Biochemist: This site on PrgN, a type III secretion system protein from Enterococcus, mixes greasy side chains with charged ones and exposed backbone. How does a binder cover the first while giving the others partners to replace water?

The target sequence is: MRIKTFVYPHPINVFVIKRLGMSVEEFCELHNYKQGTVSSWVTRNRTVRTIPCDFLYCLSLSAGLSMDRVYQDLLILEEDYLKSIDPKKKKDRI

The starting minibinder, 82 residues long, is: STPLERHYEELAKRLLRIMIRRQRRYKRIIREELAGKSPGTIAAAIEEAKQILIATLDRLARNYVSPARADELVAMFRAAVQ

Here is the predicted structure of the unmutated complex.
Amino acid sequence: MRIKTFVYPHPINVFVIKRLGMSVEEFCELHNYKQGTVSSWVTRNRTVRTIPCDFLYCLSLSAGLSMDRVYQDLLILEEDYLKSIDPKKKKDRI
Amino acid sequence: STPLERHYEELAKRLLRIMIRRQRRYKRIIREELAGKSPGTIAAAIEEAKQILIATLDRLARNYVSPARADELVAMFRAAVQ
């Protein structure tokens, strides 16, 4: 089976889609969270340190991890994300 | 029941609804994308999608409901998408 999955590389999108196996829309529906708010965080490149703790709690419930573990995992994803958009790294690839 | 118990039960109900809707959407997409393939090929793709969603449902539900309730949710999912 082939289902096309295009992941915007922001840590929230990667965590929800890859770790939890849900779309961000479905995740927001599950936790009764405002999708527009989360979409704005992603498109405006909100940093992991500024994510509201109630959203971290929703992630922790779904992942079965402590909020501390989720935060640490998001920081790792953010490091990878920042490397992927680094102008110097893109230039070196050419 | 307590507010926390009501919250977990609402999450479980929403999770089940979301998974059922996702499988129904996958069925539609698979039938469209594999139009012209054998019925056996289409059926196998639908079954594969179903097993992935069962694993997802079981894994996520166990984070906030008992194992017995998670098994019940999986059974309800199977019945709804059969």
């Amino acid at each position: 089976m082939r289902i096309k999955t295009f992941v915007y590389p922001h840590p929230i999108n990667v965590f929800v889609i890859k770790r939890l196996g849900m779309s961000v829309e479905e995740f927001c529906e599950l936790h009764n969270y405002k999708q527009g708010t989360v979409s704005s965080w992603v498109t405006r490149n909100r940093t992991v340190r500024t994510i509201p703790c109630d959203f971290l709690y929703c992630l922790s419930l779904s992942a079965g991890l402590s909020m501390d573990r989720v935060y640490q995992d998001l920081l790792i994803l953010e490091e990878d994300y920042l490397k992927s958009i680094d102008p110097k790294k893109k230039k070196d690839r050419i | 029941s307590t507010p926390l118990e009501r919250h977990y039960e609402e999450l479980a109900k929403r999770l089940l609804r979301i998974m059922i809707r996702r499988q129904r959407r996958y069925k539609r997409i698979i039938r469209e994308e594999l139009a012209g393939k054998s019925p056996g090929t289409i059926a196998a793709a639908i079954e594969e999608a179903k097993q992935i969603l069962i694993a997802t449902l079981d894994r996520l539900a166990r984070n906030y409901v008992s194992p017995a309730r998670a098994d019940e949710l999986v059974a309800m999912f199977r019945a709804a998408v059969q």

Structural biologist: Every structure and outcome here expresses a prediction model's view of the interface, and none is a laboratory measurement. In the starting design, binder helix 1 lies across target M22, E26, E29, L30 and H31, while helix 2 reaches target M22, S62 and G64. Each candidate is made from the best design so far, the reference, and compared with it.

Biochemist: Binder Y64, in helix 2, only grazes target L30 and L61. Is Y64L predicted to improve binding, or is it a liability?

Structural biologist: It improves predicted binding greatly and becomes the reference. Leucine settles against target L61 and S62, and binder R59 gains a hydrogen bond to the backbone of target L20. A side chain without tyrosine's hydroxyl may fit this patch more easily.

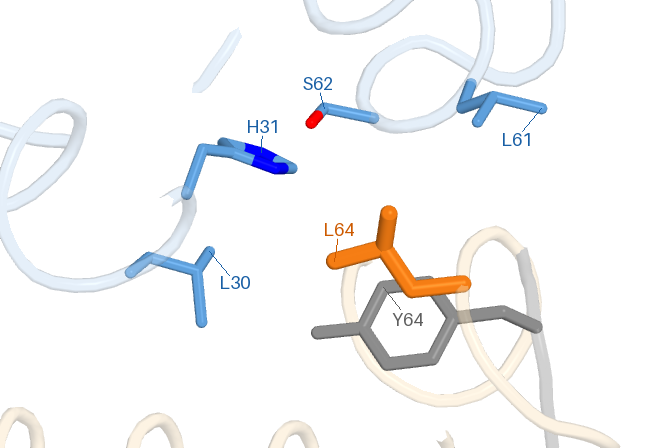
Binder Y64L beside target L30, H31, L61 and S62, with the old side chain gray, the new one orange and target residues blue. Each close-up shows one of several predicted models, with close polar atoms joined by dashes; the text goes by what most predictions agree on, which may be fewer bonds.

Biochemist: Binder S1, in the opening loop, has no lasting target contact. Is predicted binding better after S1N, or not?

Structural biologist: Not better; about the same, so the reference stays. Asparagine finds no steady partner either.

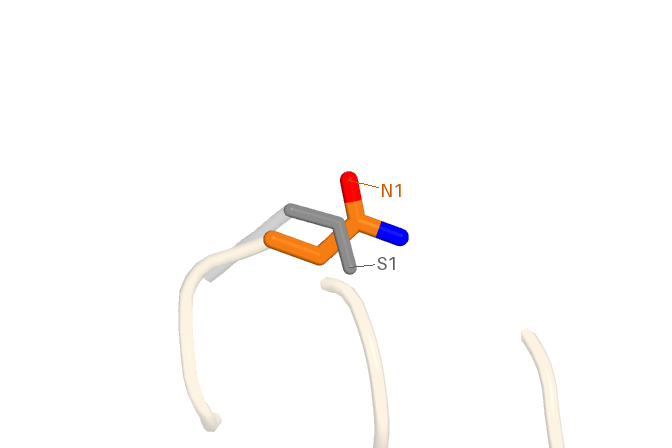
Binder S1N, with no target residue near enough to draw.

Biochemist: Binder L60, in helix 2, rests on target M22 and S62. By your best estimate, does L60D strengthen, weaken or preserve binding?

Structural biologist: Weakens it greatly, by this prediction. Aspartate only brushes target S62, and binder L15 and L64 lose their packing, although Y8 and L11 gain some. A charge is probably a poor cover for the target's methionine.

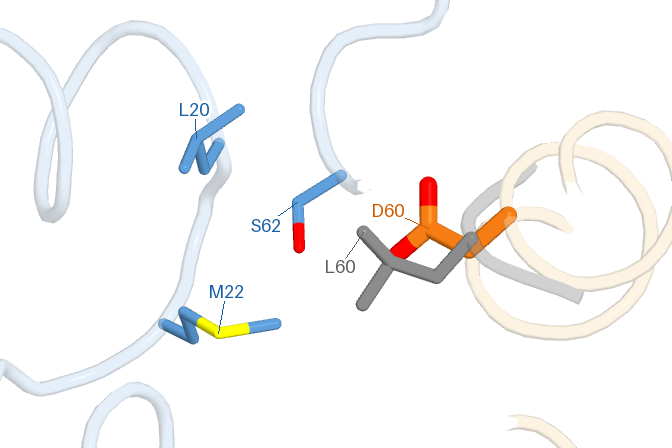
Binder L60D with target L20, M22 and S62.

Biochemist: Binder L15, in helix 1, sits against target L30. After L15D, how well does this binder bind?

Structural biologist: Probably far less well; the prediction cannot place it reliably. There are no new contacts to trust, but a carboxylate beside the target's leucine would plausibly give up water for little return.

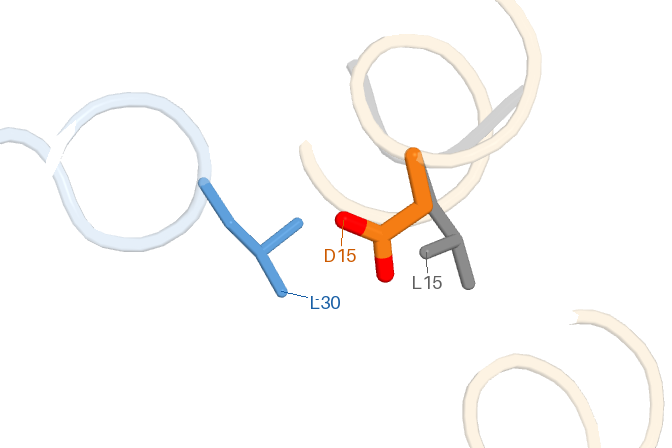
Binder L15D, laid onto the reference pose, with target L30.

Biochemist: Binder I18, in helix 1, nestles among target M22, E26, E29 and L30. After I18Y, does predicted binding go down?

Structural biologist: Yes, it goes down sharply, and no dependable arrangement emerges. The ring may be too large for the space isoleucine fills.

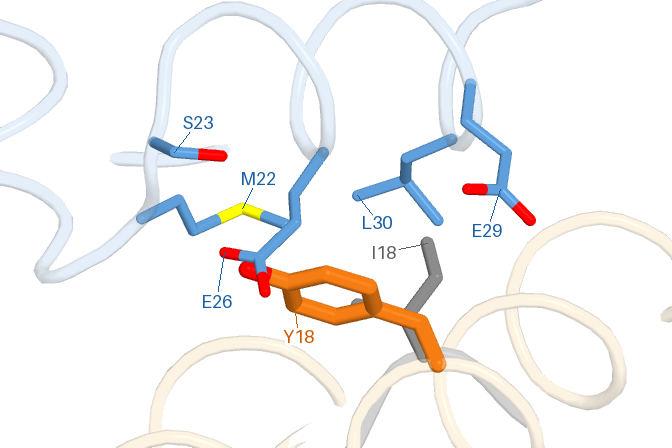
Binder I18Y, laid onto the reference pose, with target M22, S23, E26, E29 and L30.

Biochemist: Binder R22, in helix 1, forms a salt bridge with target E26 and a hydrogen bond to the backbone of target G21. Does R22E improve binding, or is it a liability?

Structural biologist: Neither; it is predicted to be neutral, and the reference stays. Glutamate lies against target E26 despite their like charges. Binder R17 and R25 also lose salt bridges, while binder Y8 gains contact with target L61. These contacts don't explain the tolerance.

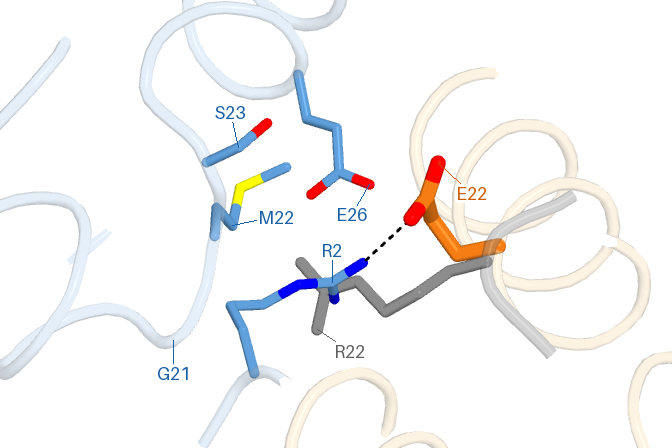
Binder R22E with target R2, G21, M22, S23 and E26.

Biochemist: Binder R14, in helix 1, leans on target L30 and hydrogen-bonds to its backbone. Is binding better after R14Y, or not?

Structural biologist: It is predicted to be much worse, with the binder's placement uncertain. Tyrosine probably cannot reproduce the flexible reach that brings arginine's hydrogen-bond donors to that backbone.

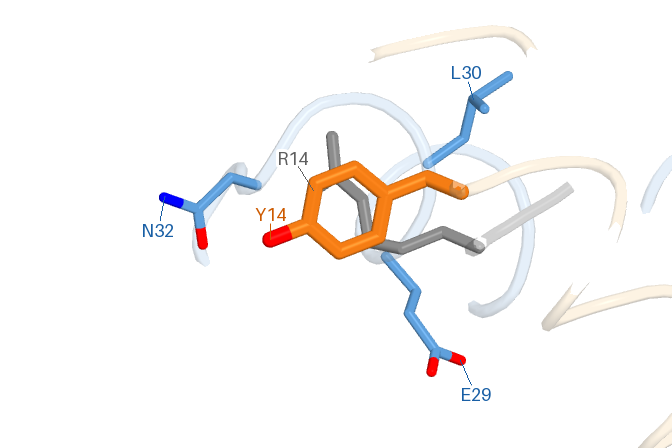
Binder R14Y with target E29, L30 and N32.

Biochemist: Binder Y26, in helix 1, makes no consistent target contact. Would you estimate that Y26E strengthens, weakens or preserves binding?

Structural biologist: Strengthens, by this prediction, and the edit is carried forward. The binder's new E26 hydrogen-bonds to the backbone of target M1, while binder R25 loses its salt bridge to the target's E26. Engaging the target's N-terminus may outweigh that loss.

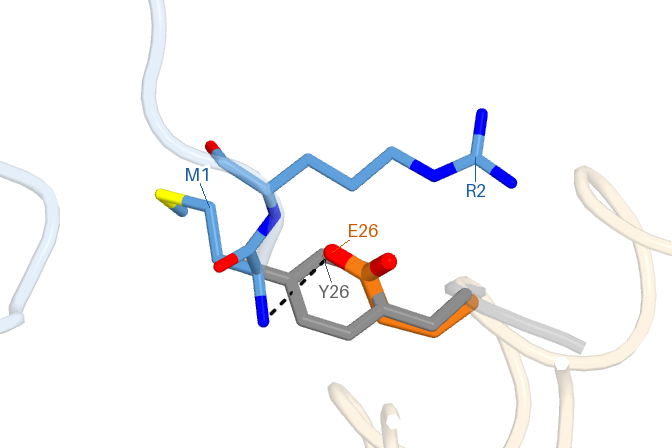
Binder Y26E with target M1 and R2.

Biochemist: Binder L53, in helix 2, also lacks a steady partner on the target. After L53N, how well is the binder expected to bind?

Structural biologist: Probably better than before, making this the reference. Asparagine just brushes target M1, and binder I30 now rests against target R2. The benefit may be indirect, through how the target's N-terminus settles.

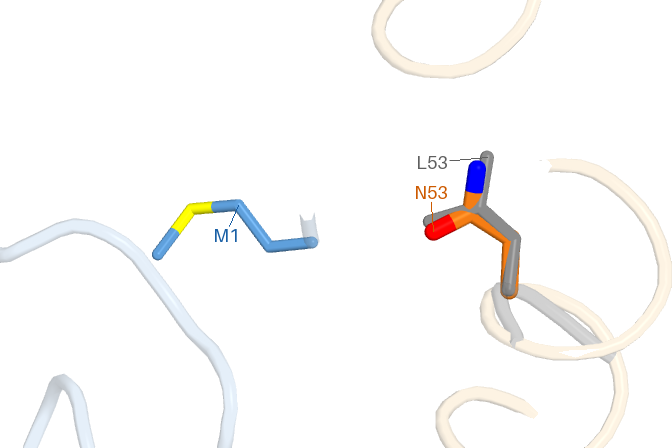
Binder L53N with target M1.

Biochemist: In binder helix 2, Q51 and A55 have no stable target contacts, T56 skims target L20 and G21, and L64 lies on target L61 and S62. After Q51E/A55I/T56N/L64F, does predicted binding fall?

Structural biologist: Yes, it falls. Binder F64 keeps leucine's partners, N56 skims only target G21, and the other two remain unengaged. Binder L15, L60 and N63 lose packing while Y8 and L11 gain some. No single edit can be blamed.

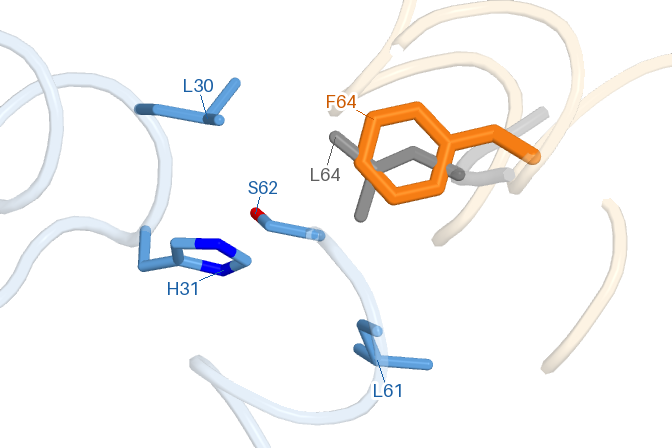
Binder L64F with target L30, H31, L61 and S62.

Biochemist: Binder R14 and E26 in helix 1, and R59 and N63 in helix 2, hydrogen-bond to the target backbone at L30, R2, L20 and S62, respectively. Is R14K/E26A/R59M/N63L an improvement or a liability?

Structural biologist: A large liability in the prediction. Lysine keeps the bond to target L30 and adds one to target N32, but the other replacements lose their backbone bonds. Binder I30 and E33 also let go of target R2. Removing polar anchors is a plausible cause, though the edits' shares are unknown.

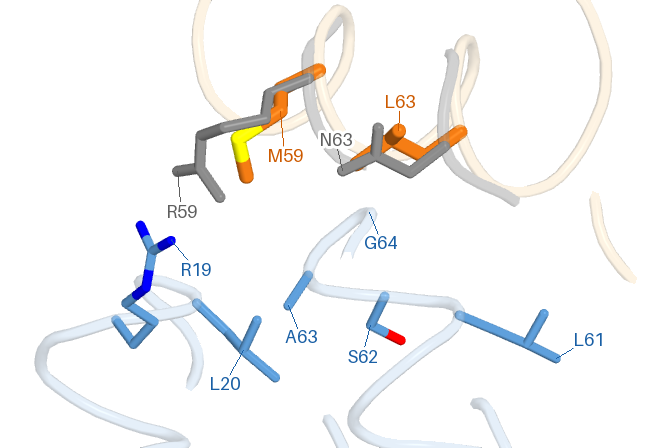
Binder N63L and R59M with target R19, L20, L61, S62, A63 and G64.

Biochemist: Besides its backbone bond, binder N63 fits against target S62 and G64. Is predicted binding better after N63W alone, or not?

Structural biologist: No, it's far worse. Tryptophan retains only the contact with target G64. That suggests a small polar group suits the backbone here better than a broad ring does.

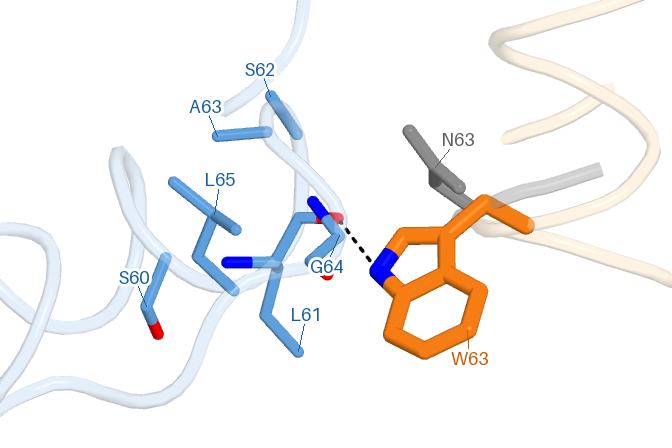
Binder N63W with target S60 through L65.

Biochemist: Binder I52, in helix 2, lightly touches target M1. Binder A43 in that helix, and A68 and A75 in helix 3, have no regular target contact. What is your estimate for A43S/I52L/A68E/A75R: stronger, weaker or preserved binding?

Structural biologist: Preserved, by this prediction, so the reference stands. Leucine grazes target M1 and R2, and the others stay uninvolved. Contact gains and losses elsewhere may roughly cancel.

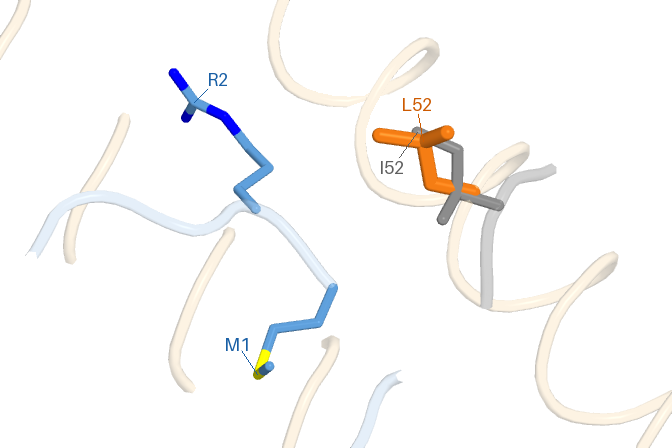
Binder I52L with target M1 and R2.

Biochemist: Binder N53 has only that glancing contact with target M1. After N53Y, how well is the binder expected to bind?

Structural biologist: Probably less well than before. Tyrosine holds no steady contact, binder R22 loses target M1, and binder I30 and E33 lose target R2. Since asparagine also outranks leucine, a small polar residue may best accommodate the target's N-terminus.

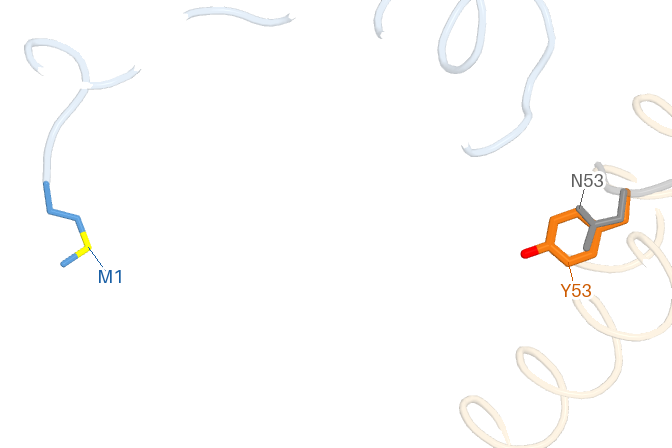
Binder N53Y with target M1.

Biochemist: In the present reference, binder I18 sits against target E26, E29 and L30. Does I18Y lower predicted binding in this setting?

Structural biologist: Yes, steeply, and again the complex has no reliable geometry. The same result in both backgrounds supports the idea of limited room.

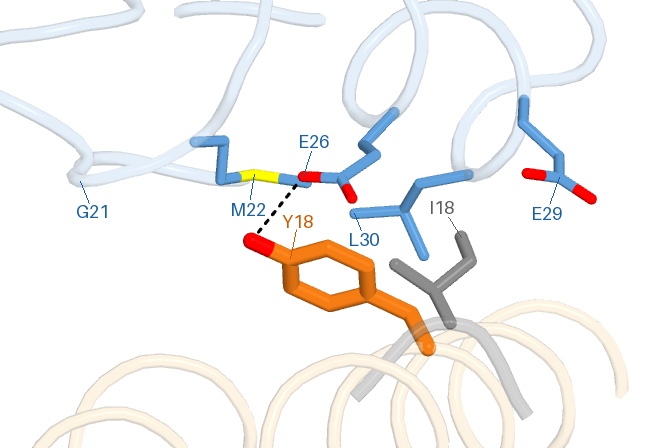
Binder I18Y, laid onto the reference pose, with target G21, M22, E26, E29 and L30.

Biochemist: In helix 1, binder L11 and L15 cover target L30, and binder R25 skims target E26. Binder N63 holds target S62 and G64. Does L11S/L15F/R25I/N63R help binding, or is it a liability?

Structural biologist: It's a severe predicted liability, leaving no trustworthy pose. Disturbing both the leucine packing and the asparagine's hydrogen bond could account for it, but the effects cannot be separated.

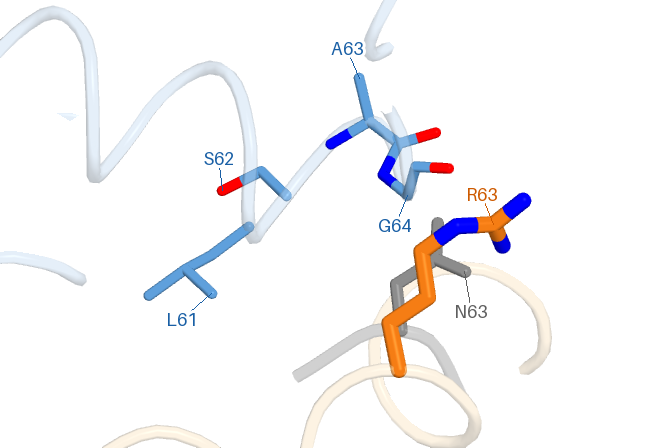
Binder N63R, laid onto the reference pose, with target L61, S62, A63 and G64.

Biochemist: Binder R22 now touches target M1 as well as bonding to target G21 and E26. Is predicted binding better after R22Y, or not?

Structural biologist: No, it's much worse. Tyrosine lies against target M1 and E26 and bonds to the backbone of target R2, but arginine's polar links disappear. At target R2, binder E26 trades its backbone bond for a salt bridge, and binder E33 loses its bridge. That rearrangement may be costly.

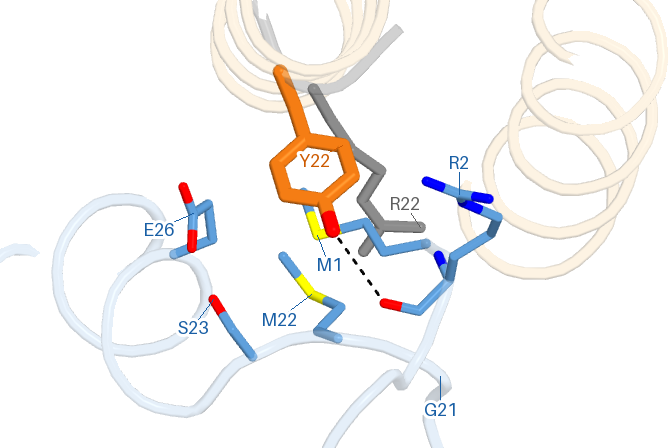
Binder R22Y with target M1, R2, G21, M22, S23 and E26.

Biochemist: Starting from those same arginine contacts, would you expect R22L to strengthen, weaken or preserve binding?

Structural biologist: Weaken it greatly, by this prediction. Leucine meets only target E26, and binder E26, I30 and E33 lose contacts with target R2, although binder I52 gains one. Since R22E is neutral in an earlier reference, lost positive charge alone is an inadequate explanation. Perhaps the position needs a flexible polar side chain, or matters more once the target's N-terminus is engaged.

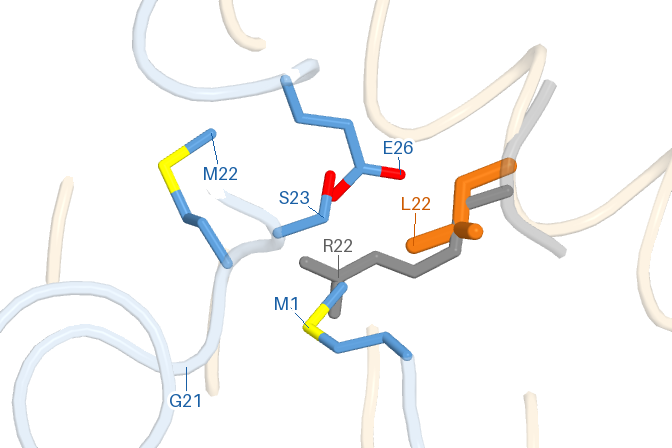
Binder R22L with target M1, G21, M22, S23 and E26.

Biochemist: Binder T2, in the opening loop, and Y8, in helix 1, lack steady target contacts. Binder I29, also in helix 1, grazes target R2, and binder L64 rests on target L61 and S62. After T2S/Y8K/I29E/L64F, how well is the binder expected to bind?

Structural biologist: Probably better than before, and all four edits enter the reference. Binder E29 forms salt bridges with target R2 and K4, and binder F64 adds target L30 to its partners. Binder K8 brushes target L61, while binder S2 stays free and L15, L60 and N63 lose some packing. The charge pairing is a plausible contributor, but no edit is isolated, and L64F also appears in a losing candidate.

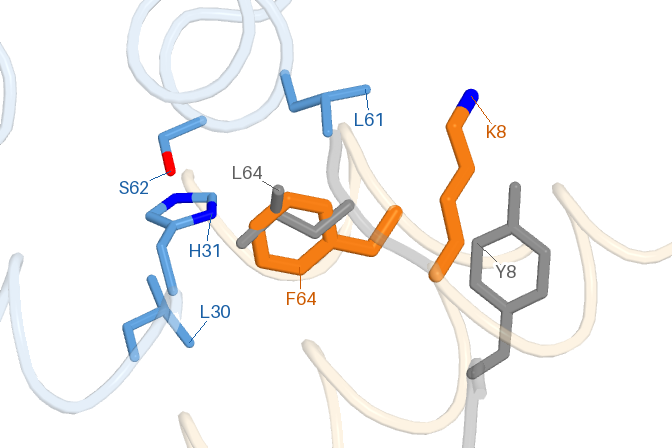
Binder L64F and Y8K with target L30, H31, L61 and S62.

Biochemist: Which design ranks best overall?

Structural biologist: That one, carrying T2S/Y8K/Y26E/I29E/L53N/Y64F relative to the start. It ranks far above the starting design, with a confidently predicted interface.

Its sequence is: SSPLERHKEELAKRLLRIMIRRQRREKREIREELAGKSPGTIAAAIEEAKQINIATLDRLARNFVSPARADELVAMFRAAVQ

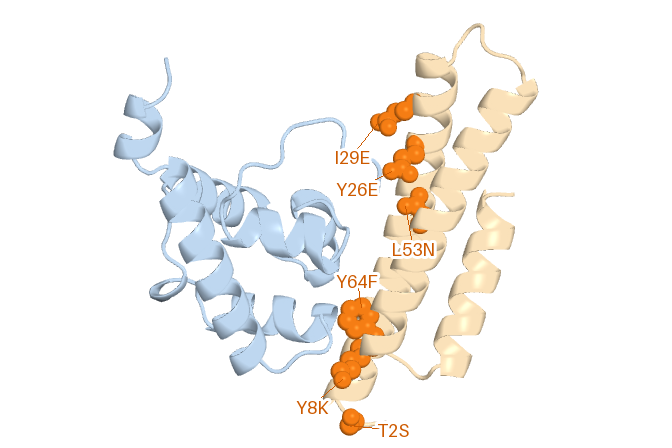
The whole final complex, with the target pale blue, the binder pale orange and side chains that differ from the start as orange spheres.

Biochemist: So what does this target want from a binder?

Structural biologist: The predictions favor a fitted hydrophobic center over target M22, L30 and L61, supplied by binder L11, I18, L60 and leucine or phenylalanine at 64. They also favor leucine over aspartate at binder 15, although its direct contact comes and goes.

Around that center, they favor hydrogen-bond donors that reach the target's backbone, namely binder R14, R22, R59 and N63. Binder R21 and R22 pair with the target's acidic E29 and E26. At the target's basic N-terminus, the favored design offers glutamates at binder 26, 29 and 33, with I30 against target R2 and a small polar residue at binder 53.

On the binder, the predictions argue against aspartate at 15 or 60, tyrosine at 14, 18 or 53, tryptophan at 63, and tyrosine or leucine at 22. The edits at binder 1, 43, 68 and 75, which make no steady target contact, come with little predicted change.